Side-chain swaps in a nanobody against a UspA domain protein

The starting design was a nanobody (VHH) modelled against a UspA domain-containing protein from Bacteroidota, sitting with its CDR3 loop across a patch of helices and a neighbouring strand. All structures and binding effects here came from computation, not from experiment.

Target sequence: MAQTILIPTDFSIDSIQVLREYLDRNAAQAGLQIVFAAGYDTGSSITSLLFHSRSRILQKMNLESFNEALHIIENKYSNLIRGIRIEFFSGWNQSSFRNFLAGNRIDHIVYTSDMRLQSECSEWFDITPFIKRTGTAQTAIPLHITAEVPKAFNSLSPLFSKLS

Starting nanobody: QVQLVESGGGLVQAGDSLTLSCAASGRSLSDYAMGWFRQHPGKEREFVASISWSGGSTYYADSVKGRFTISRDDVKNMVYLQMNSLKPEDTAVYYCAASRIELDLIRPSYFRYWGQGTQVTVSS

In silico complex, binder last:
Amino acid sequence: MAQTILIPTDFSIDSIQVLREYLDRNAAQAGLQIVFAAGYDTGSSITSLLFHSRSRILQKMNLESFNEALHIIENKYSNLIRGIRIEFFSGWNQSSFRNFLAGNRIDHIVYTSDMRLQSECSEWFDITPFIKRTGTAQTAIPLHITAEVPKAFNSLSPLFSKLS
Amino acid sequence: QVQLVESGGGLVQAGDSLTLSCAASGRSLSDYAMGWFRQHPGKEREFVASISWSGGSTYYADSVKGRFTISRDDVKNMVYLQMNSLKPEDTAVYYCAASRIELDLIRPSYFRYWGQGTQVTVSS
Repeated sequence: MAQTILIPTDFSIDSIQVLREYLDRNAAQAGLQIVFAAGYDTGSSITSLLFHSRSRILQKMNLESFNEALHIIENKYSNLIRGIRIEFFSGWNQSSFRNFLAGNRIDHIVYTSDMRLQSECSEWFDITPFIKRTGTAQTAIPLHITAEVPKAFNSLSPLFSKLS
Repeated sequence: QVQLVESGGGLVQAGDSLTLSCAASGRSLSDYAMGWFRQHPGKEREFVASISWSGGSTYYADSVKGRFTISRDDVKNMVYLQMNSLKPEDTAVYYCAASRIELDLIRPSYFRYWGQGTQVTVSS
């Protein structure tokens, strides 16, 4: 069975809700590997050929809250999740995106149309347009995100209420 | 919940080699990214090496690159740190760490599970 899913992300807590909703709808599916993927413009240079510049990318991004939220999800759904990782797509065209999916062995793409991805990181870009043009199996997850909720509710609070 | 126990530390002379082992119990390491960190007296923990749960990606601190090698054996549920050409500056308590979430395999705050540490002392 297809066991590696890709979820596009802007590293917001709301983008993690896509995973939570998918897991709730697919509780019989175990052994999932989760790839949160984002575009990251590294520019054209020999540096992009090093394959392991992700540590430099991660140093520029502050992912502490995202990481904490992922730990909460991993704890709650530990019997369904084998692992969670982040991957960065730095290509410029559909062919490179297809190679990115193949290189990461992505079996399935899970996304939502109910929120717009965006980031304050200037190098970040939305990979959703590339997703629409791929032949990889896709699932759209409806989210009923309460966009009127104050910033305090965009923290880890929604995740905590589901863990007790 | 995974539990980690380091072993293989000790007193060695500069230029010697040493292999640290990290034994896991409670869960299979095949689902975990693994790292080695060290703490010098009076300092914060610093990154040494890490390896993805697939084994396809390894990362090393500049101070150990070319001398240290991280590896994993998921059948034996073990992670290793081969340390060659040891220097007095390598003297530290070495910690094994694990995470099922591969965001940043260099920062200690991104690893959830930790061993108790093993002392490595390199005399000049």

Numbering runs sequentially along each chain, without an antibody scheme. In CDR3, the nanobody's Arg100 and Glu102 paired backbone to backbone with the target strand at Ile84 and Ile86, while its Ile101, Leu103, Asp104, Ile106, Ser109, Tyr110 and Arg112 met the helical face. From CDR1, Asp31 formed a salt bridge with target Arg82, and from CDR2, Trp53 rested on target Gln33. Each candidate carried swaps in the nanobody and was compared with the current lead, initially this design.

1. I106Q was predicted to be beneficial, and it became the current lead. The CDR3 isoleucine had packed against Ser55 in a target helix, whereas glutamine only grazed that residue. A polar side chain may be comfortable at an exposed edge, but the contacts did not explain the gain.

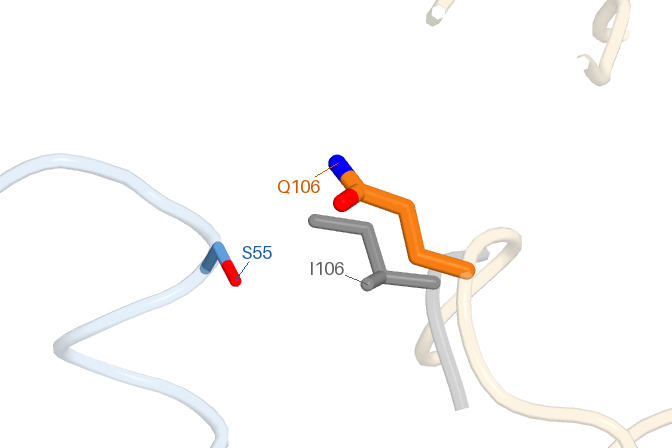
I106Q beside target Ser55, with the old side chain in gray, the new one in orange and target residues in blue. These views use one predicted model apiece and draw its polar contacts as dashes; the text follows the consensus of the predictions, so the two can differ.

2. For D31Y, in CDR1, the predicted effect was neutral, so the lead stood. Tyrosine still lay against target Arg82 but could not form aspartate's salt bridge, and the nanobody's Glu102 lost its backbone hydrogen bond to target Ile86. The charge pair appeared dispensable.

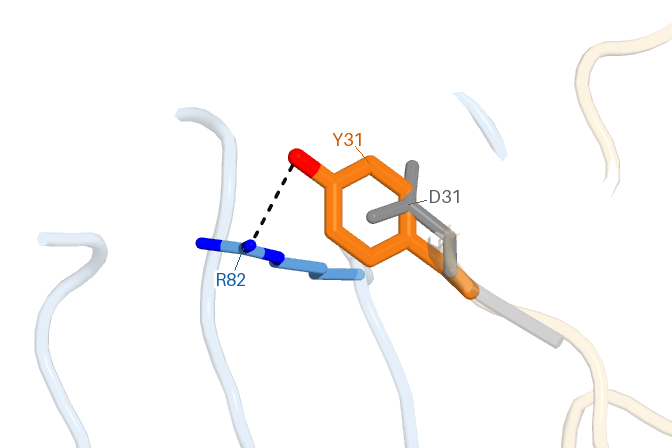
D31Y next to target Arg82.

3. I101F had a strongly negative predicted effect. Phenylalanine touched the same target residues as isoleucine: Leu70, His71 and Glu74 on the helix and Ile84 on the strand. Nearby, the nanobody's Glu102 lost its backbone bond to target Ile86, and its Arg112 traded a hydrogen bond to target His71 for one to Asn75. The ring may have fitted poorly between helix and strand, disturbing its neighbours.

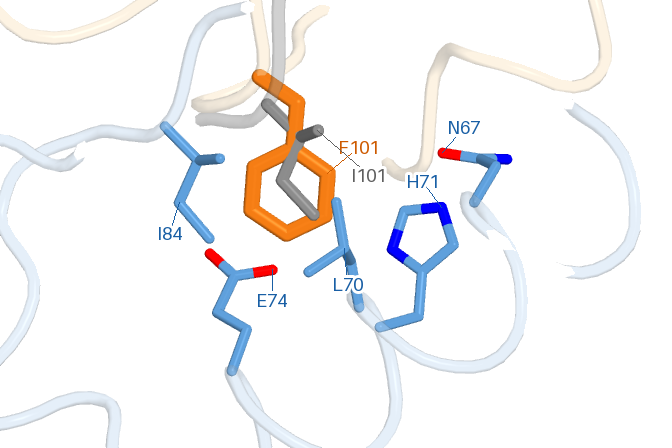
I101F among target Leu70, His71, Glu74 and Ile84.

4. The triple swap R100P/L103F/L105A was predicted to be highly deleterious, and the model could no longer place the nanobody reliably. Arg100 had made a salt bridge to target Glu74 and hydrogen bonds to the backbone of target Ser78, Ile81 and Ile84. Leu103 had touched target Asn67, Leu70 and Ile86, while Leu105 had no consistent contact. Proline lacks both a charge and a backbone NH, making it a plausible culprit, but the three effects could not be separated.

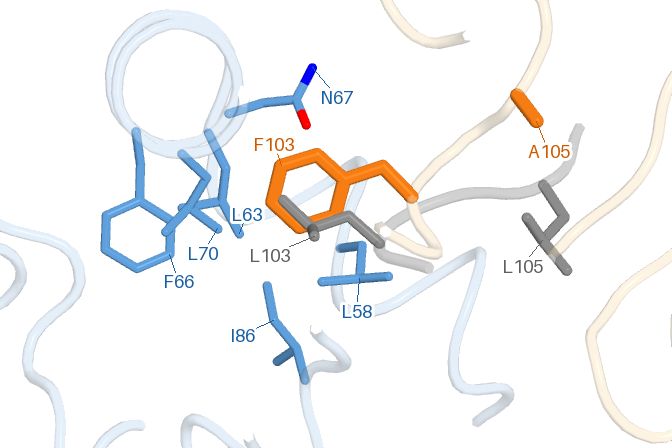
L103F and L105A with target Leu58, Leu63, Phe66, Asn67, Leu70 and Ile86.

5. On its own, L103F gave a negative predicted effect. The ring kept leucine's contacts with target Asn67, Leu70 and Ile86 and reached Phe66, and its backbone hydrogen-bonded to target Arg54. However, the nanobody's Arg112 lost its hydrogen bond to target His71. More contact did not mean a better fit, perhaps because this largely hydrophobic site suited leucine's shape.

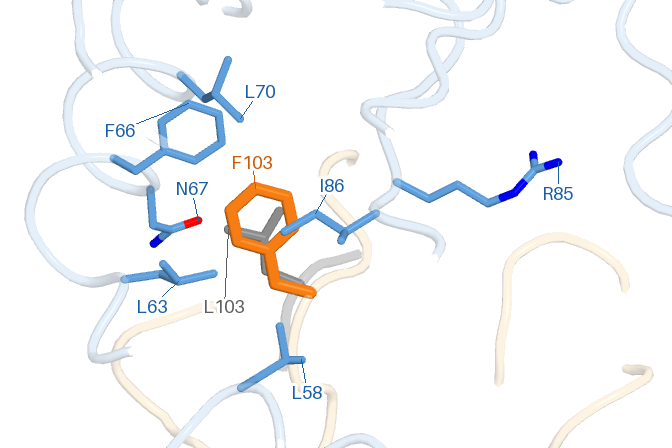
L103F near target Phe66, Asn67, Leu70 and Ile86.

6. E102S/L103F/D104G was predicted to be severely deleterious, leaving no trustworthy binding arrangement. Glu102 had paired with the target strand and leaned on its Arg85, Leu103 had occupied the hydrophobic site, and Asp104 had touched target Leu58. Since L103F alone cost less, the other swaps probably added to the damage, possibly by loosening the loop.

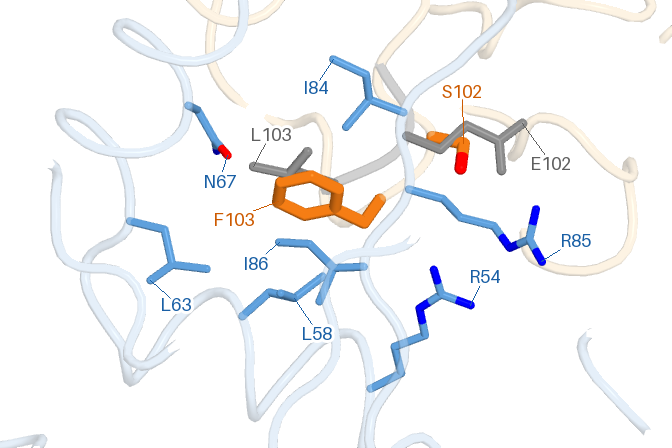
L103F and E102S with target Arg54, Leu58, Ile84, Arg85 and Ile86.

7. D104N came out neutral in the prediction and was not kept. Aspartate had rested against target Leu58, and asparagine hydrogen-bonded to that residue's backbone instead. The nanobody's Tyr59, Gln106 and Ser109 also gained contacts with target Ser55, Gln59 and Glu64, respectively. These brought no net benefit, and the charge at 104 seemed optional in this lead.

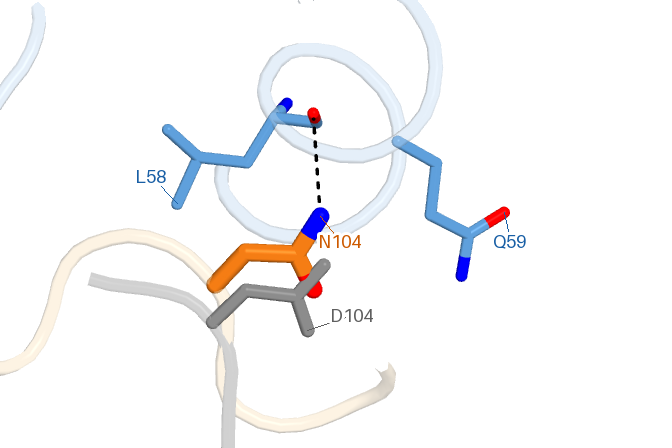
D104N beside target Leu58 and Gln59.

8. The predicted effect of Y110S was negative. This CDR3 tyrosine had lain against target Glu64 and Asn67, but serine only brushed target Asn67 and His71. The nanobody's Leu103 also lost contact with target Leu70. Serine was probably too short to cover this stretch of helix.

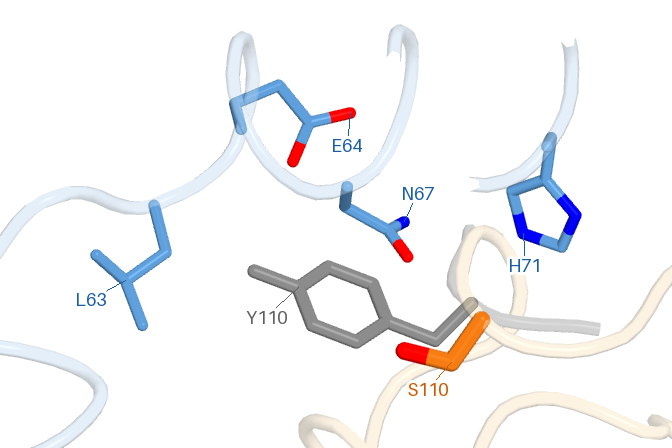
Y110S facing target Leu63, Glu64, Asn67 and His71.

9. I101L was predicted to be deleterious, although leucine met the same target residues: Leu70, His71, Glu74 and Ile84. The contacts alone did not account for that. Together with the phenylalanine result, it suggested a preference for isoleucine's shape, whose branch near the backbone also favors an extended, strand-like conformation.

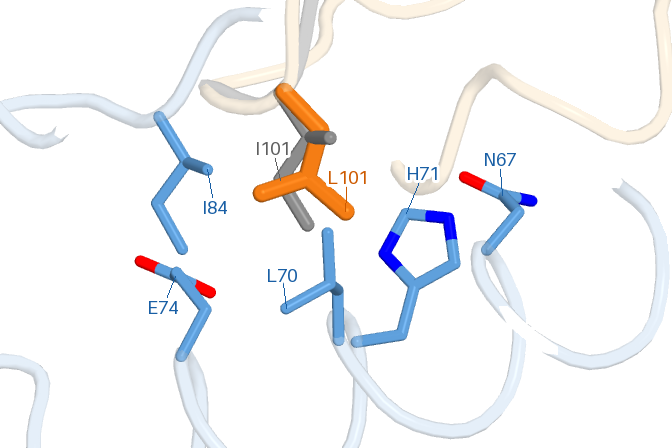
I101L among target Leu70, His71, Glu74 and Ile84.

10. With R112H the predicted effect was positive, and this candidate took over as the current lead, retaining I106Q. Arginine had packed against target His71 and hydrogen-bonded to it. Histidine kept the packing but bonded to target Asn67, while the nanobody's Tyr110 gained a hydrogen bond to the backbone of target Leu63. The compact ring may have let this end of CDR3 settle better on the helix.

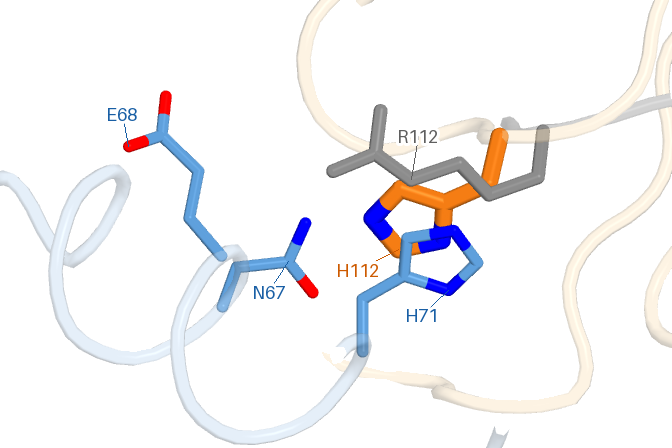
R112H near target Asn67, Glu68 and His71.

11. D31A was predicted to be neutral, leaving the lead unchanged. Alanine still touched target Arg82 without the salt bridge, and the nanobody's Arg107 lost its own salt bridge to target Glu64. With both a large and a small uncharged residue tolerated, position 31 seemed to contribute little, as is common for exposed charge pairs.

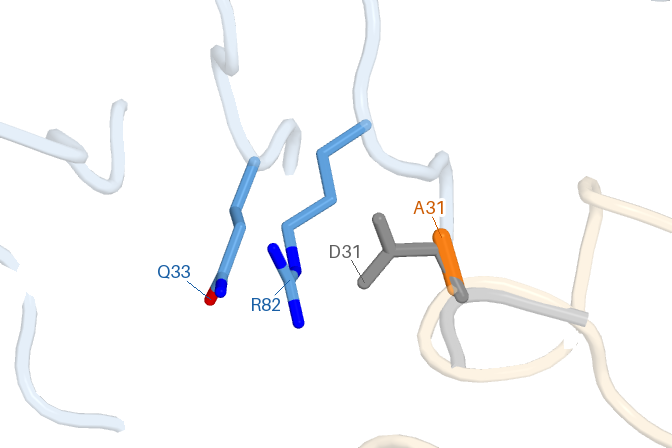
D31A with target Gln33 and Arg82.

12. A large negative effect was predicted for R100Q. Glutamine preserved the backbone pairing with target Ile84 and the packing on Glu74, and it found a hydrogen bond to the backbone of target Arg82. It gave up the Glu74 salt bridge and the bonds to the Ser78 and Ile81 backbone. Arginine's long, charged side chain can donate several hydrogen bonds at once, which likely made it hard to replace at this helix end.

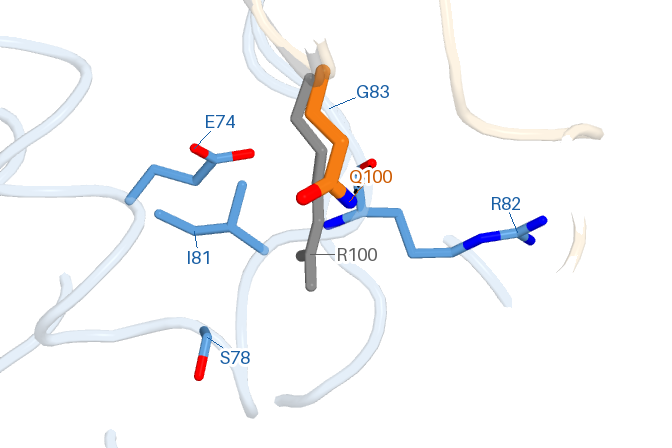
R100Q with target Glu74, Ser78, Ile81 and Arg82.

13. Y110E was predicted to be strongly deleterious. Tyrosine had covered target Leu63, Glu64 and Asn67 and hydrogen-bonded to the backbone of the first two, while glutamate scarcely reached Asn67. The nanobody's Ser109 lost its bond to target Glu64, and its His112 switched from target Asn67 to His71. As with serine, losing the ring probably hurt, and a negative charge near target Glu64 may have made matters worse.

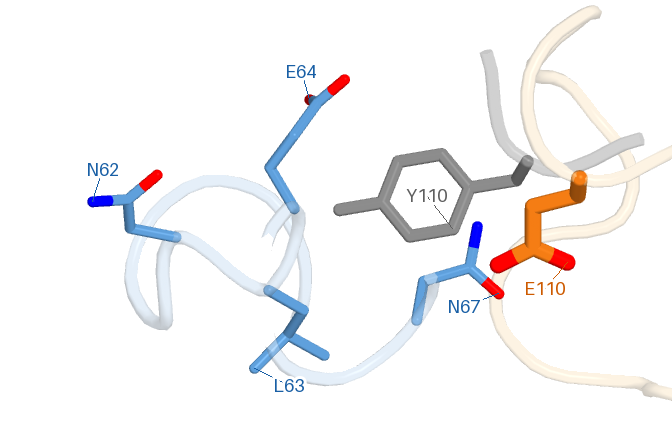
Y110E facing target Leu63, Glu64 and Asn67.

14. W53Y/Q106I/F111V had a positive predicted effect and became the current lead, with R112H carried along. In CDR2, tryptophan had touched target Gln33, Gly83, Ile84 and Arg85; tyrosine touched Gly83 and hydrogen-bonded to the Ile84 backbone. The restored Ile106 packed against target Ser55, Leu58 and Gln59, where glutamine had only grazed Ser55. Neither residue at 111 made a lasting target contact. The nanobody's Asp62 and Glu102 gained salt bridges to target Arg56 and Arg54, respectively, though its Arg100, Leu103 and Asp104 each shed a packing contact. No single swap could be credited, so the return of isoleucine did not overturn the first candidate's result.

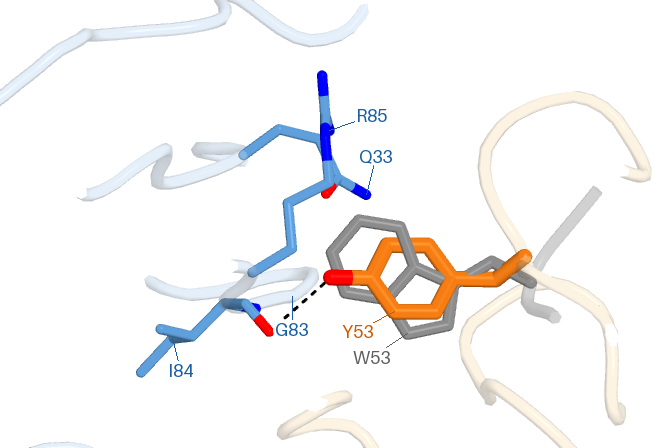
W53Y beside target Gln33, Gly83, Ile84 and Arg85.

15. For Y53R/R100L/I101L, the predicted effect was sharply negative, and no dependable complex emerged. The swaps removed the residue bonded to the target's Ile84 backbone from CDR2, the arginine paired with target Glu74, and the isoleucine lodged between helix and strand. Earlier losses at 100 and 101 made both likely contributors, but the role of Y53R remained unknown.

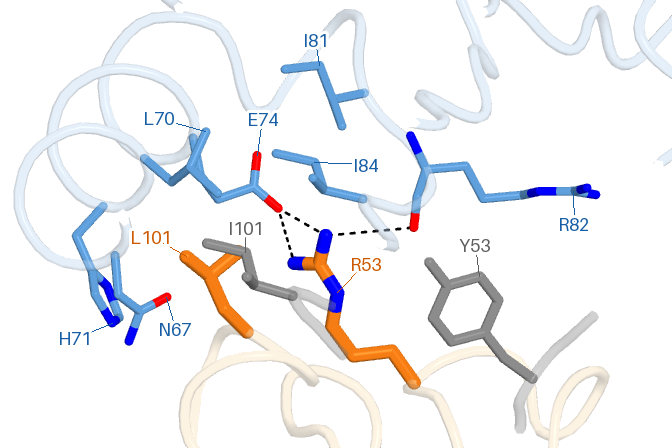
I101L and Y53R with target Leu70, His71, Glu74, Arg82 and Ile84.

16. L103V was predicted to be very deleterious. In this lead, leucine reached target Leu58, Leu63, Asn67 and Ile86, and valine kept only the last two. The nanobody's Ile106 also lost touch with target Gln59. Though still hydrophobic, valine was apparently too short to span the site.

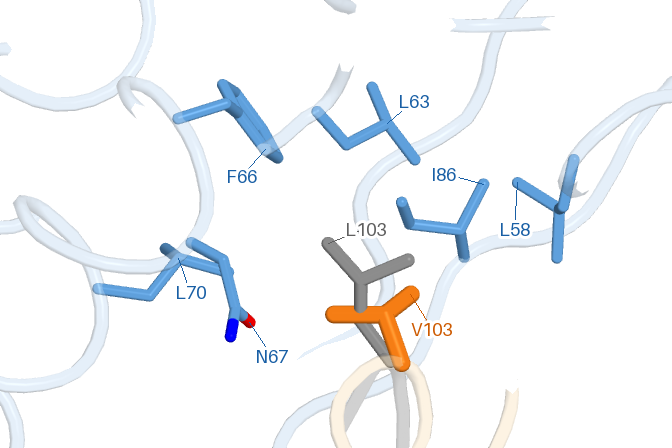
L103V among target Leu58, Leu63, Asn67 and Ile86.

17. L103N likewise had a large negative predicted effect. Asparagine hydrogen-bonded to target Asn67 and touched Ile86 but lost Leu58 and Leu63, and the nanobody's Asp104 lost its bonds to target Asn67 and His71. New contacts from its Tyr53 and Arg100 did not compensate. An amide of roughly leucine's size was probably too polar for these surroundings.

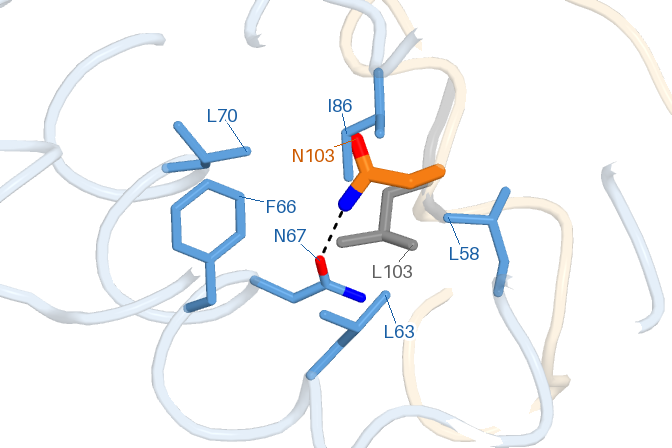
L103N among target Leu58, Leu63, Asn67 and Ile86.

The best design overall was candidate 14, which differed from the start by W53Y/F111V/R112H, position 106 having returned to isoleucine. It was predicted to bind far better than the starting design, and its interface was modelled with confidence.

Final nanobody: QVQLVESGGGLVQAGDSLTLSCAASGRSLSDYAMGWFRQHPGKEREFVASISYSGGSTYYADSVKGRFTISRDDVKNMVYLQMNSLKPEDTAVYYCAASRIELDLIRPSYVHYWGQGTQVTVSS

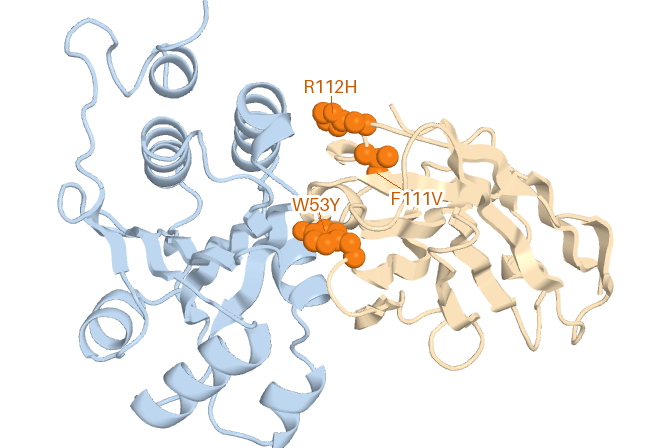
The whole final complex, with the target in pale blue, the nanobody in pale orange and side chains that differ from the start as orange spheres.

For this target, the predictions favor an interface carried by CDR3, with its backbone paired to the strand at target Ile84. They favor arginine at nanobody position 100 to engage target Glu74 and nearby backbone, isoleucine at 101 between helix and strand, and leucine at 103 to span target Leu58, Leu63 and Ile86. Tyrosine at 110 suits target Leu63, Glu64 and Asn67, and histidine at 112 is preferred to arginine beside target His71. Nanobody Tyr53 and Val111 have support only in combination, the choice at 106 may depend on context, and 31 and 104 tolerated the single swaps tried. The things to avoid are removing the arginine at 100, reshaping 101, putting a bulkier, shorter or polar side chain at 103, and replacing the ring at 110 with a small or acidic residue.